# Reshaping a nanobody interface on a bacterial regulator

## The starting interface

The target is a putative bacterial two-component transcriptional regulator, possibly a single domain of it, and the binder is a nanobody. Structures and binding effects alike are predictions from modeling, not measurements.

Target sequence: MGGVVFDTRHGRATVDGVPVDLTSQEVAVLSYLIHNTGRLISRTELSEHIYEYDGDRDSNTIAVFINRLRKKLGPDLIQTVRGRGYMIDAA

Starting nanobody: QVQLVESGGGLVQAGGSLRLSCAASGSVLSIKLSGWYRQAPGKQRELVAAILSGGLIFYADSVKGRFTLSRDNAKNTVYLQMNSLKPEDTAVYYCNVNGPPGYWGQGTQVTVSS

The two are predicted to dock like this:
Amino acid sequence: MGGVVFDTRHGRATVDGVPVDLTSQEVAVLSYLIHNTGRLISRTELSEHIYEYDGDRDSNTIAVFINRLRKKLGPDLIQTVRGRGYMIDAA
Amino acid sequence: QVQLVESGGGLVQAGGSLRLSCAASGSVLSIKLSGWYRQAPGKQRELVAAILSGGLIFYADSVKGRFTLSRDNAKNTVYLQMNSLKPEDTAVYYCNVNGPPGYWGQGTQVTVSS
């Protein structure tokens, strides 16, 4: 069964039962991708969402958050389509 | 060309339990039974629980700790065990294959009386 569980409200996830804390930006990115499952989301769209949430407008910052999420939650969590954007898919 | 059959809905008193099932049939090459959504009258359809890439299991905050999602890949079936039901859980519950827009079942009504 899946080893990653995410709690939006507390900014918390577990990986194989071990708690992992997420920053507000990481929560915002992850939540947006989860609620848009199966849709490819551009860096610009993610940046606009994060700006509304936390005020950072640099779309290059999105790649940093994606990489942090992958390090914290696993390399297979978020799919990258080069030149297009990011997606969380159904498994 | 995928057929989805949802079952297990019904009328239940608050505090009770129901177990929803969604069985998929048809072409199985790309079938990924992903999870459950619900739609209450006058509200938008919302994600309740899903199995997502990387092994992520998501639960909506309103159901966390009360609902348990499971999947039997051999039977192409996904289940939602719903415990400690509340009137606000009243909705039509839909399963989805391959994520939205994907394929949707017809829905099964869950009504929780107080």
């Amino acid at each position: 069964m899946g080893g990653v569980v995410f709690d939006t409200r507390h900014g918390r996830a577990t990986v194989d039962g071990v708690p992992v804390d997420l920053t507000s930006q990481e929560v915002a990115v992850l939540s947006y991708l989860i609620h848009n499952t199966g849709r490819l989301i551009s860096r610009t769209e993610l940046s606009e969402h994060i700006y509304e949430y936390d005020g950072d407008r640099d779309s290059n910052t999105i790649a940093v958050f994606i990489n942090r999420l992958r390090k914290k939650l696993g390399p297979d969590l978020i799919q990258t389509v080069r030149g297009r954007g990011y997606m969380i898919d159904a498994a | 060309q995928v057929q989805l059959v949802e079952s297990g809905g019904g009328l239940v008193q608050a505090g009770g339990s129901l177990r929803l099932s969604c069985a998929a049939s048809g072409s199985v090459l790309s079938i990924k039974l992903s999870g459950w959504y619900r739609q209450a009258p006058g509200k938008q359809r919302e994600l309740v629980a899903a199995i997502l890439s990387g092994g992520l299991i998501f639960y909506a905050d309103s159901v966390k700790g009360r609902f348990t999602l499971s999947r039997d890949n051999a039977k192409n079936t996904v289940y939602l065990q719903m415990n400690s039901l509340k009137p606000e859980d009243t909705a039509v519950y839909y399963c989805n294959v391959n994520g939205p827009p994907g394929y949707w079942g017809q829905g099964t009504q869950v009504t929780v009386s107080s």

Numbering runs sequentially along each chain, without an antibody scheme. The nanobody sits mainly on its CDR2. Binder L52, L56 and F58 cover a largely hydrophobic surface comprising target V4, V5, I34, H35, T37, L77 and I88, while binder I57 pairs its backbone with the target strand at V4. K32 of CDR1 rests on the target's last residue, A91, and framework K64 forms a salt bridge with target D7. Each mutant is built on, and compared with, the best design so far, called the reference.

## CDR2 and the target's termini

The binder with G55Y and N98K should bind far more avidly than the reference. In CDR2, G55 offered only a backbone hydrogen bond to target G3, whereas tyrosine packs against target V4, D76 and L77 and hydrogen-bonds to the backbone of L73 and L77. In CDR3, N98 grazed target A90, whereas lysine lies along D89 to A91 and forms a salt bridge with D89. Added burial and charge pairing could both contribute, and both changes are carried forward.

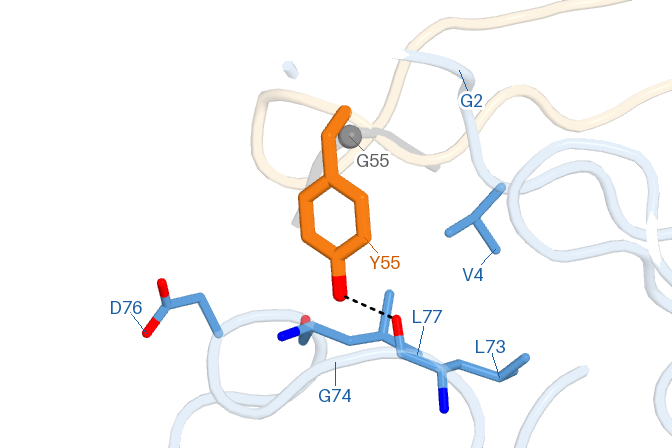
G55Y near target V4, L73, D76 and L77, with the old side chain gray, the new one orange and target residues blue. Only one of the repeated predictions is pictured each time, with dashes for its possible hydrogen bonds; the text goes by what most predictions agree on, which may be fewer bonds.

In silico, the affinity of the S53N/F58Y mutant falls far below the reference. Binder S53 hydrogen-bonded to the backbone of target L77 and D89, and F58 packed against target T8, I34 and H35. The amide may fit poorly, or the added hydroxyl may lack a partner, but no reliable complex emerges to distinguish these possibilities.

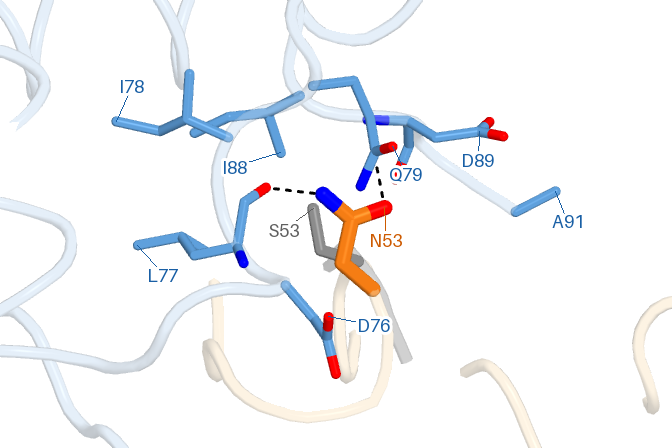
S53N near target L77, I88 and D89.

Against the reference, the S34A/G54T/Y59W mutant is predicted to bind much more weakly. Binder S34 and G54 both met target A91, while Y59 lay on target V5 and bonded to the F6 backbone. Threonine may restrict the turn that glycine allows, and tryptophan may crowd the strand, though the mutant's placement is uncertain.

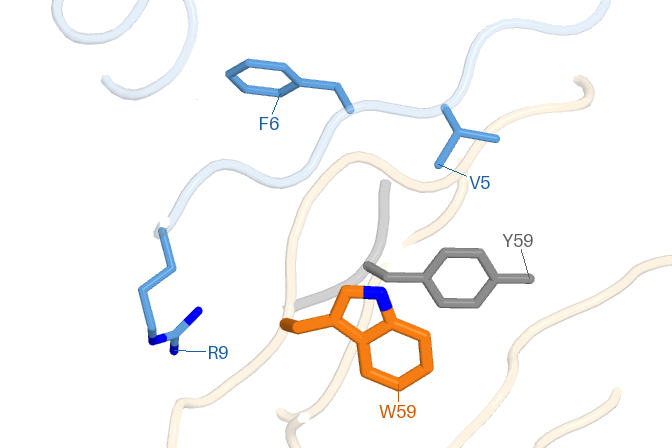
Y59W near target V5, F6 and R9.

K32W with Y55S is likely a major setback. Tryptophan puts a bulky ring where binder K32 touched target A91, and serine is probably too short to reproduce the packing of Y55 on target V4 and L77. The model finds no convincing fit.

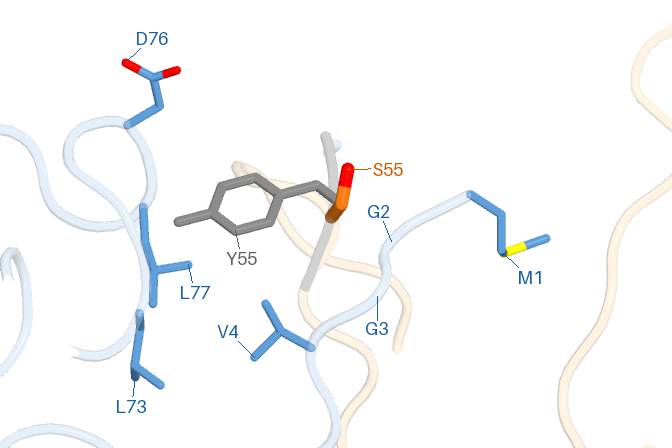
Y55S near target V4, L73, D76 and L77.

With G54A, F58N and K98V, the binder is expected to bind far less tightly. No dependable binding mode remains. These changes stiffen the CDR2 turn, remove the ring beside target I34 and H35, and delete the charge that paired with target D89, so any of them could be costly.

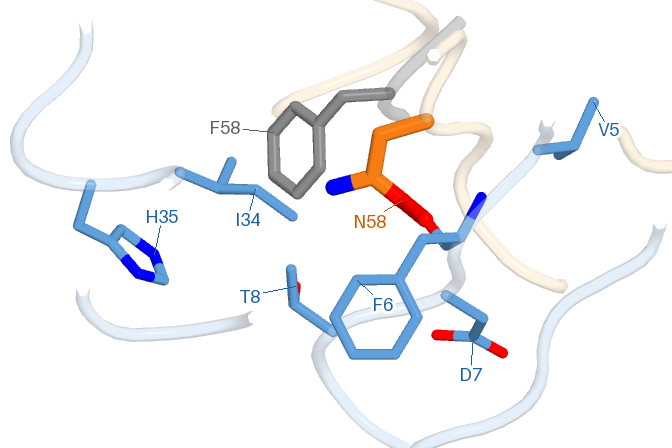
F58N near target F6, T8, I34 and H35.

## The surface around target I34 and I88

The L52I/Y55G mutant should bind much less avidly than the reference. Binder L52 nestled among target I34, T37, I88 and A90, and isoleucine moves its branch point closer to the backbone. Glycine meanwhile removes the ring that covered target V4 and L77. Without a settled orientation, neither effect can be traced.

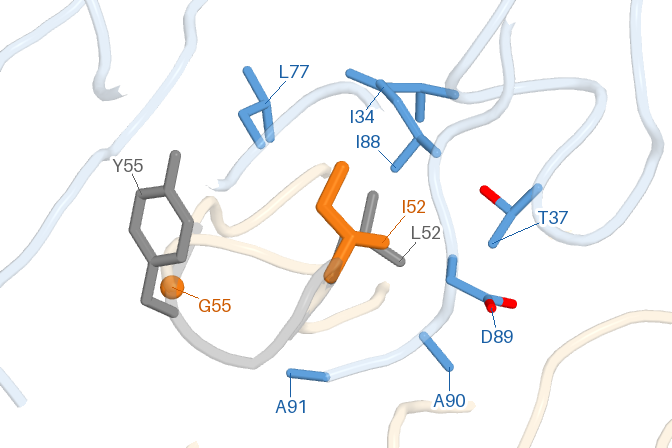
L52I and Y55G near target I34, T37, L77 and I88.

Modeled affinity declines sharply for L52Y with S53R. Both changes enlarge neighboring side chains that faced target I88 and L77, respectively. Crowding is a plausible inference, but the mutant does not dock convincingly.

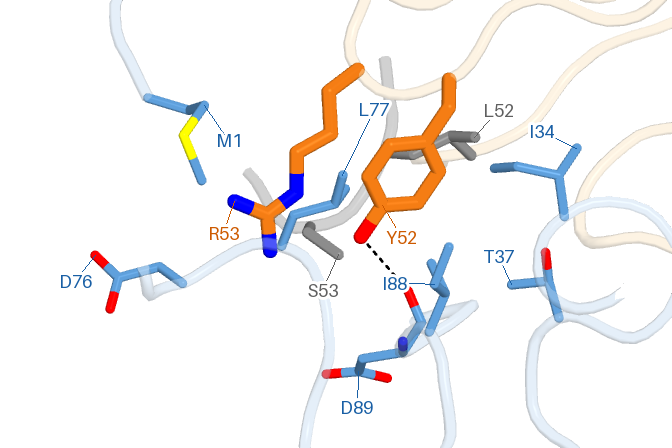
L52Y and S53R near target I34, L77, I88 and D89.

Set beside the reference, the L52I/S53N mutant is a far weaker predicted binder. It reshapes the side chain against target I34 and I88 and replaces the serine beside target L77 and D89, leaving no trustworthy model of the complex. Neither change has been tested alone.

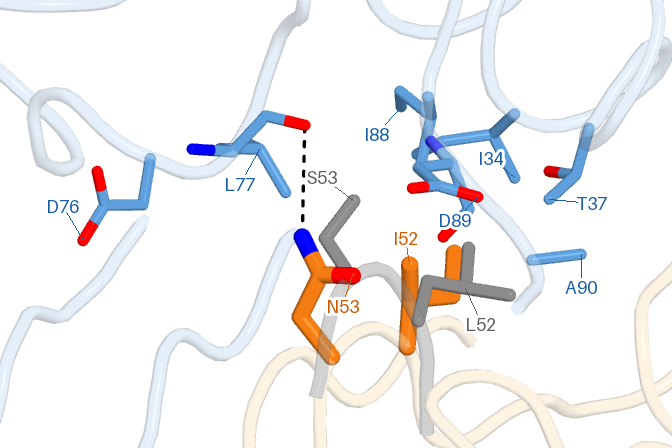
L52I and S53N near target I34, L77, I88 and D89.

The combination of L52I, Y55W and K98S is likely a large step backward. Tryptophan lacks the hydroxyl with which binder Y55 could reach the target backbone, and serine cannot form a salt bridge with target D89. The new contacts are unresolved. Every mutant containing L52I has fared poorly, though always with other changes.

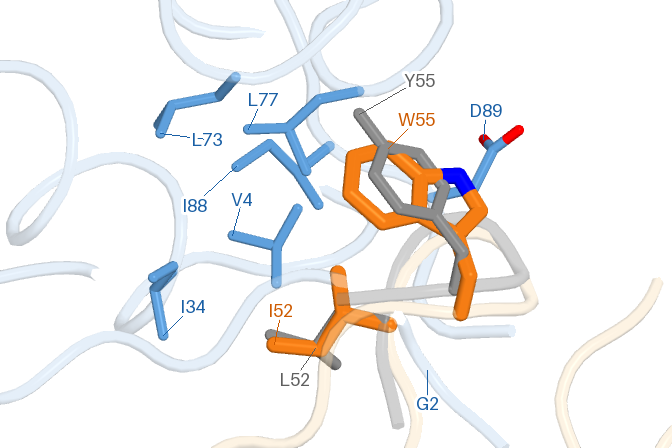
Y55W and L52I near target V4, I34, L73 and I88.

With L52V, S53R and I57E, the binder is expected to bind more tightly. Valine keeps target I34 and I88 but gives up T37 and A90. Arginine extends across target L77, Q79, I88 and D89, hydrogen-bonding to the backbone of D76 and D89. Glutamate preserves the backbone pairing with target V4 and F6 and adds packing on M1 and V5. Elsewhere, binder L33 gains target T37 and A90, and L47 gains H35, while binder G54 and Y55 lose some contacts.

S53R fared badly beside tyrosine at 52, so the smaller valine may leave it room, although I57E could also matter. All three changes enter the reference.

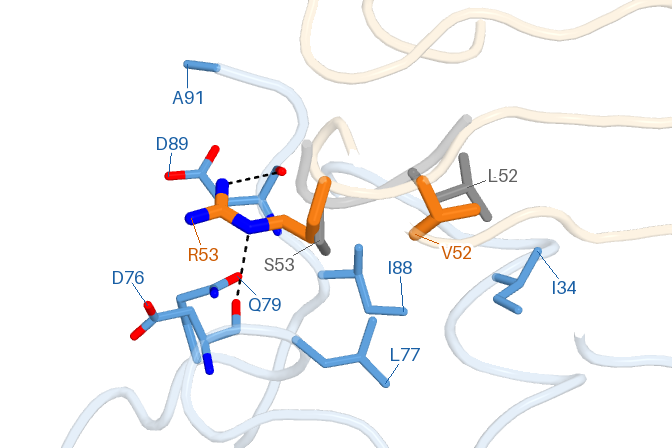
S53R and L52V near target I34, D76, Q79, I88 and D89.

## The CDR2 strand and neighboring loops

The binder with I51Y, R53K and F58L should bind far less avidly than the reference. Tyrosine adds bulk where binder I51 met target M1. Lysine keeps the charge of R53 but loses its broad hydrogen-bonding group, and leucine removes the ring against target F6, I34 and H35. The model cannot place this mutant securely.

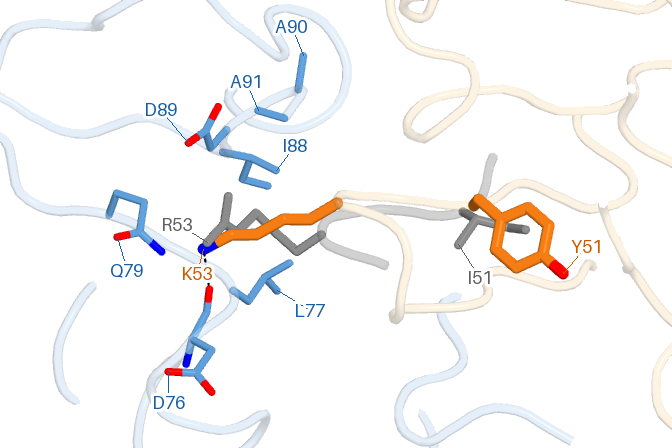
R53K and I51Y near target D76, L77, D89 and A91.

In silico, Y55F with G99V has much lower affinity than the reference. Phenylalanine lacks the hydroxyl that probably links binder Y55 to the backbone of target L73. Valine may also constrain CDR3, where G99 only brushed target A90. With the complex ill defined, the hydroxyl's importance remains an inference.

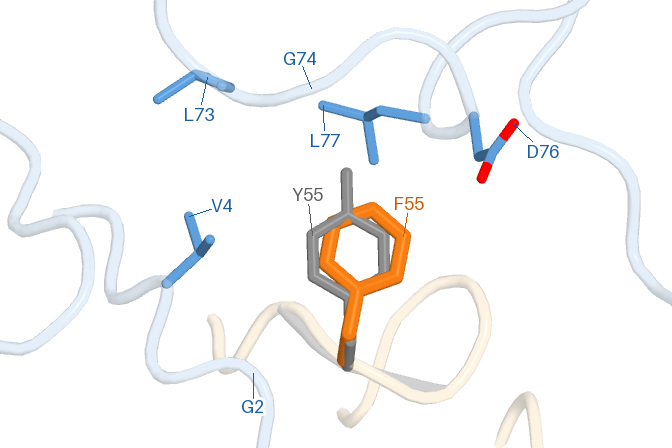
Y55F near target V4, L73 and L77.

The F58E/Y59R mutant is computed to bind far more weakly than the reference. Charged side chains replace the rings that lay on target V5, F6, I34 and H35. Burying charge on this mostly nonpolar surface is probably expensive, and no credible arrangement is found.

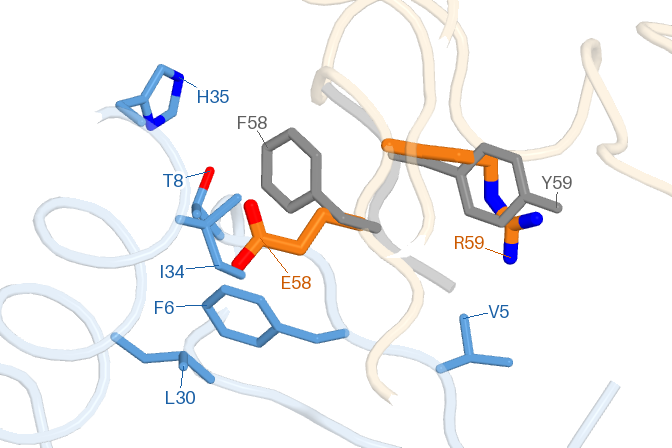
F58E and Y59R, laid onto the reference pose, near target V5, F6, I34 and H35.

L33I with G99I is likely a substantial setback. Binder L33 in CDR1 packed against target T37 and A90, with G99 at the margin of that site. Branching near the backbone might distort either loop, but the available contacts do not explain the loss.

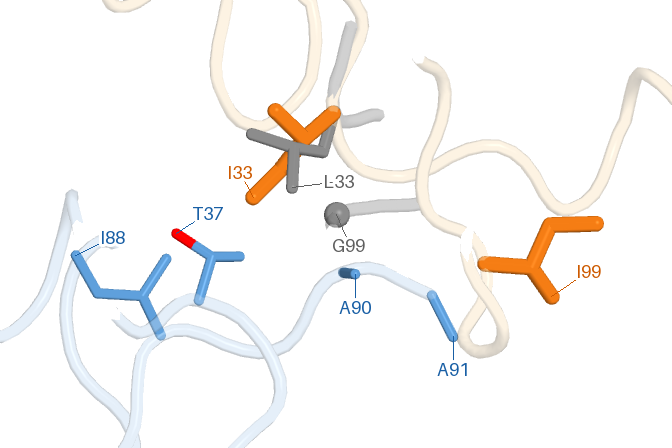
L33I and G99I, laid onto the reference pose, near target T37 and A90.

With V52N and Y55W, the binder is expected to bind much less tightly. Asparagine brings a polar amide against target I34 and I88, and tryptophan may be too large for the tyrosine's place beside target V4 and L77. Again the docking is unreliable.

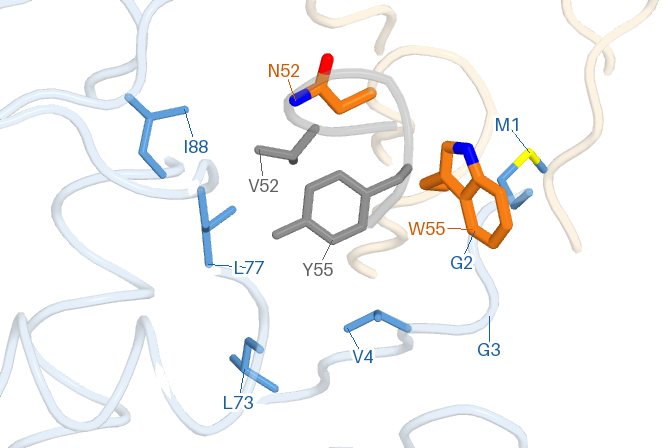
Y55W and V52N, laid onto the reference pose, near target V4, L73, L77 and I88.

## CDR1 beside target T37 and A90

The binder with S30G and L33F should bind more avidly than the reference. Binder S30 had no steady contact, and glycine only skims target A91. Phenylalanine keeps the leucine's packing on target T37 and A90, and its backbone now hydrogen-bonds to that of A90. The ring may seat CDR1 better, perhaps helped by glycine's flexibility. Both changes are carried forward.

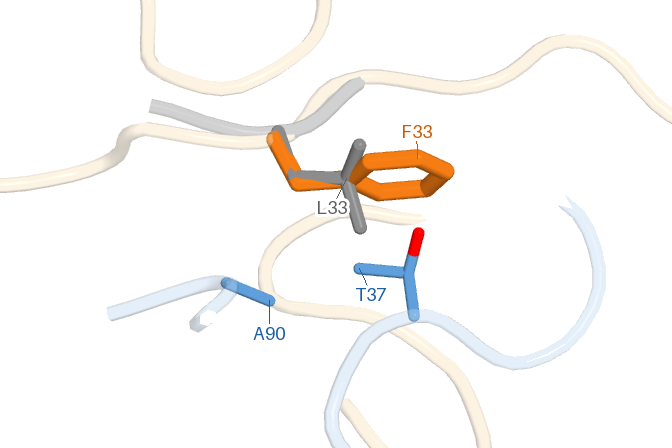
L33F near target T37 and A90.

Modeled affinity drops steeply with F33M and R53T. A flexible chain replaces the ring against target T37 and A90, and threonine is too short to span target D76 to D89 as arginine did. No well-defined complex results, and the reference stands.

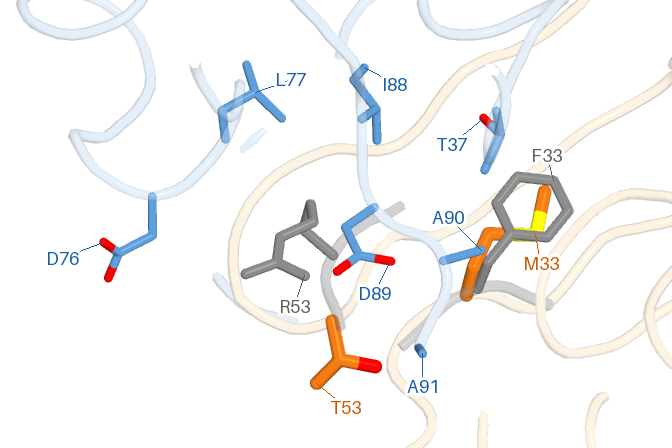
R53T and F33M, laid onto the reference pose, near target T37, D76, D89 and A90.

## The complex and the target's preferences

The best design carries S30G, L33F, L52V, S53R, G55Y, I57E and N98K. It is predicted to bind far better than the start, through a confidently modeled interface.

Final nanobody: QVQLVESGGGLVQAGGSLRLSCAASGSVLGIKFSGWYRQAPGKQRELVAAIVRGYLEFYADSVKGRFTLSRDNAKNTVYLQMNSLKPEDTAVYYCNVKGPPGYWGQGTQVTVSS

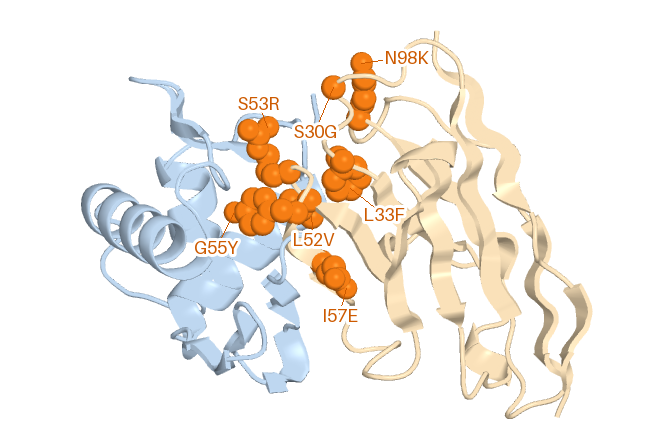
The final complex, with the target pale blue, the binder pale orange and side chains that differ from the start as orange spheres.

Because every mutant combines changes, the preferences at individual positions are inferences. The predictions favor a CDR2 that pairs its backbone, through binder residues 57 and 59, with the target strand at V4 and F6. They favor tyrosine at 55, covering target V4 and L77 and reaching the L73 backbone, alongside leucine at 56. Aromatic rings suit 58, against target F6, I34 and H35, and 59, against V5. A compact hydrophobic residue at 52 fits target I34 and I88, with arginine beside it at 53 reaching the D76 and D89 backbones. In CDR1, phenylalanine at 33 suits target T37 and A90. Lysine at 98 is less certain, since its salt bridge is not among the final contacts.

The predictions disfavor combinations that put bulky or polar groups at binder position 52, replace G54, substitute the rings at 55, 58 or 59, or introduce branched side chains at 99.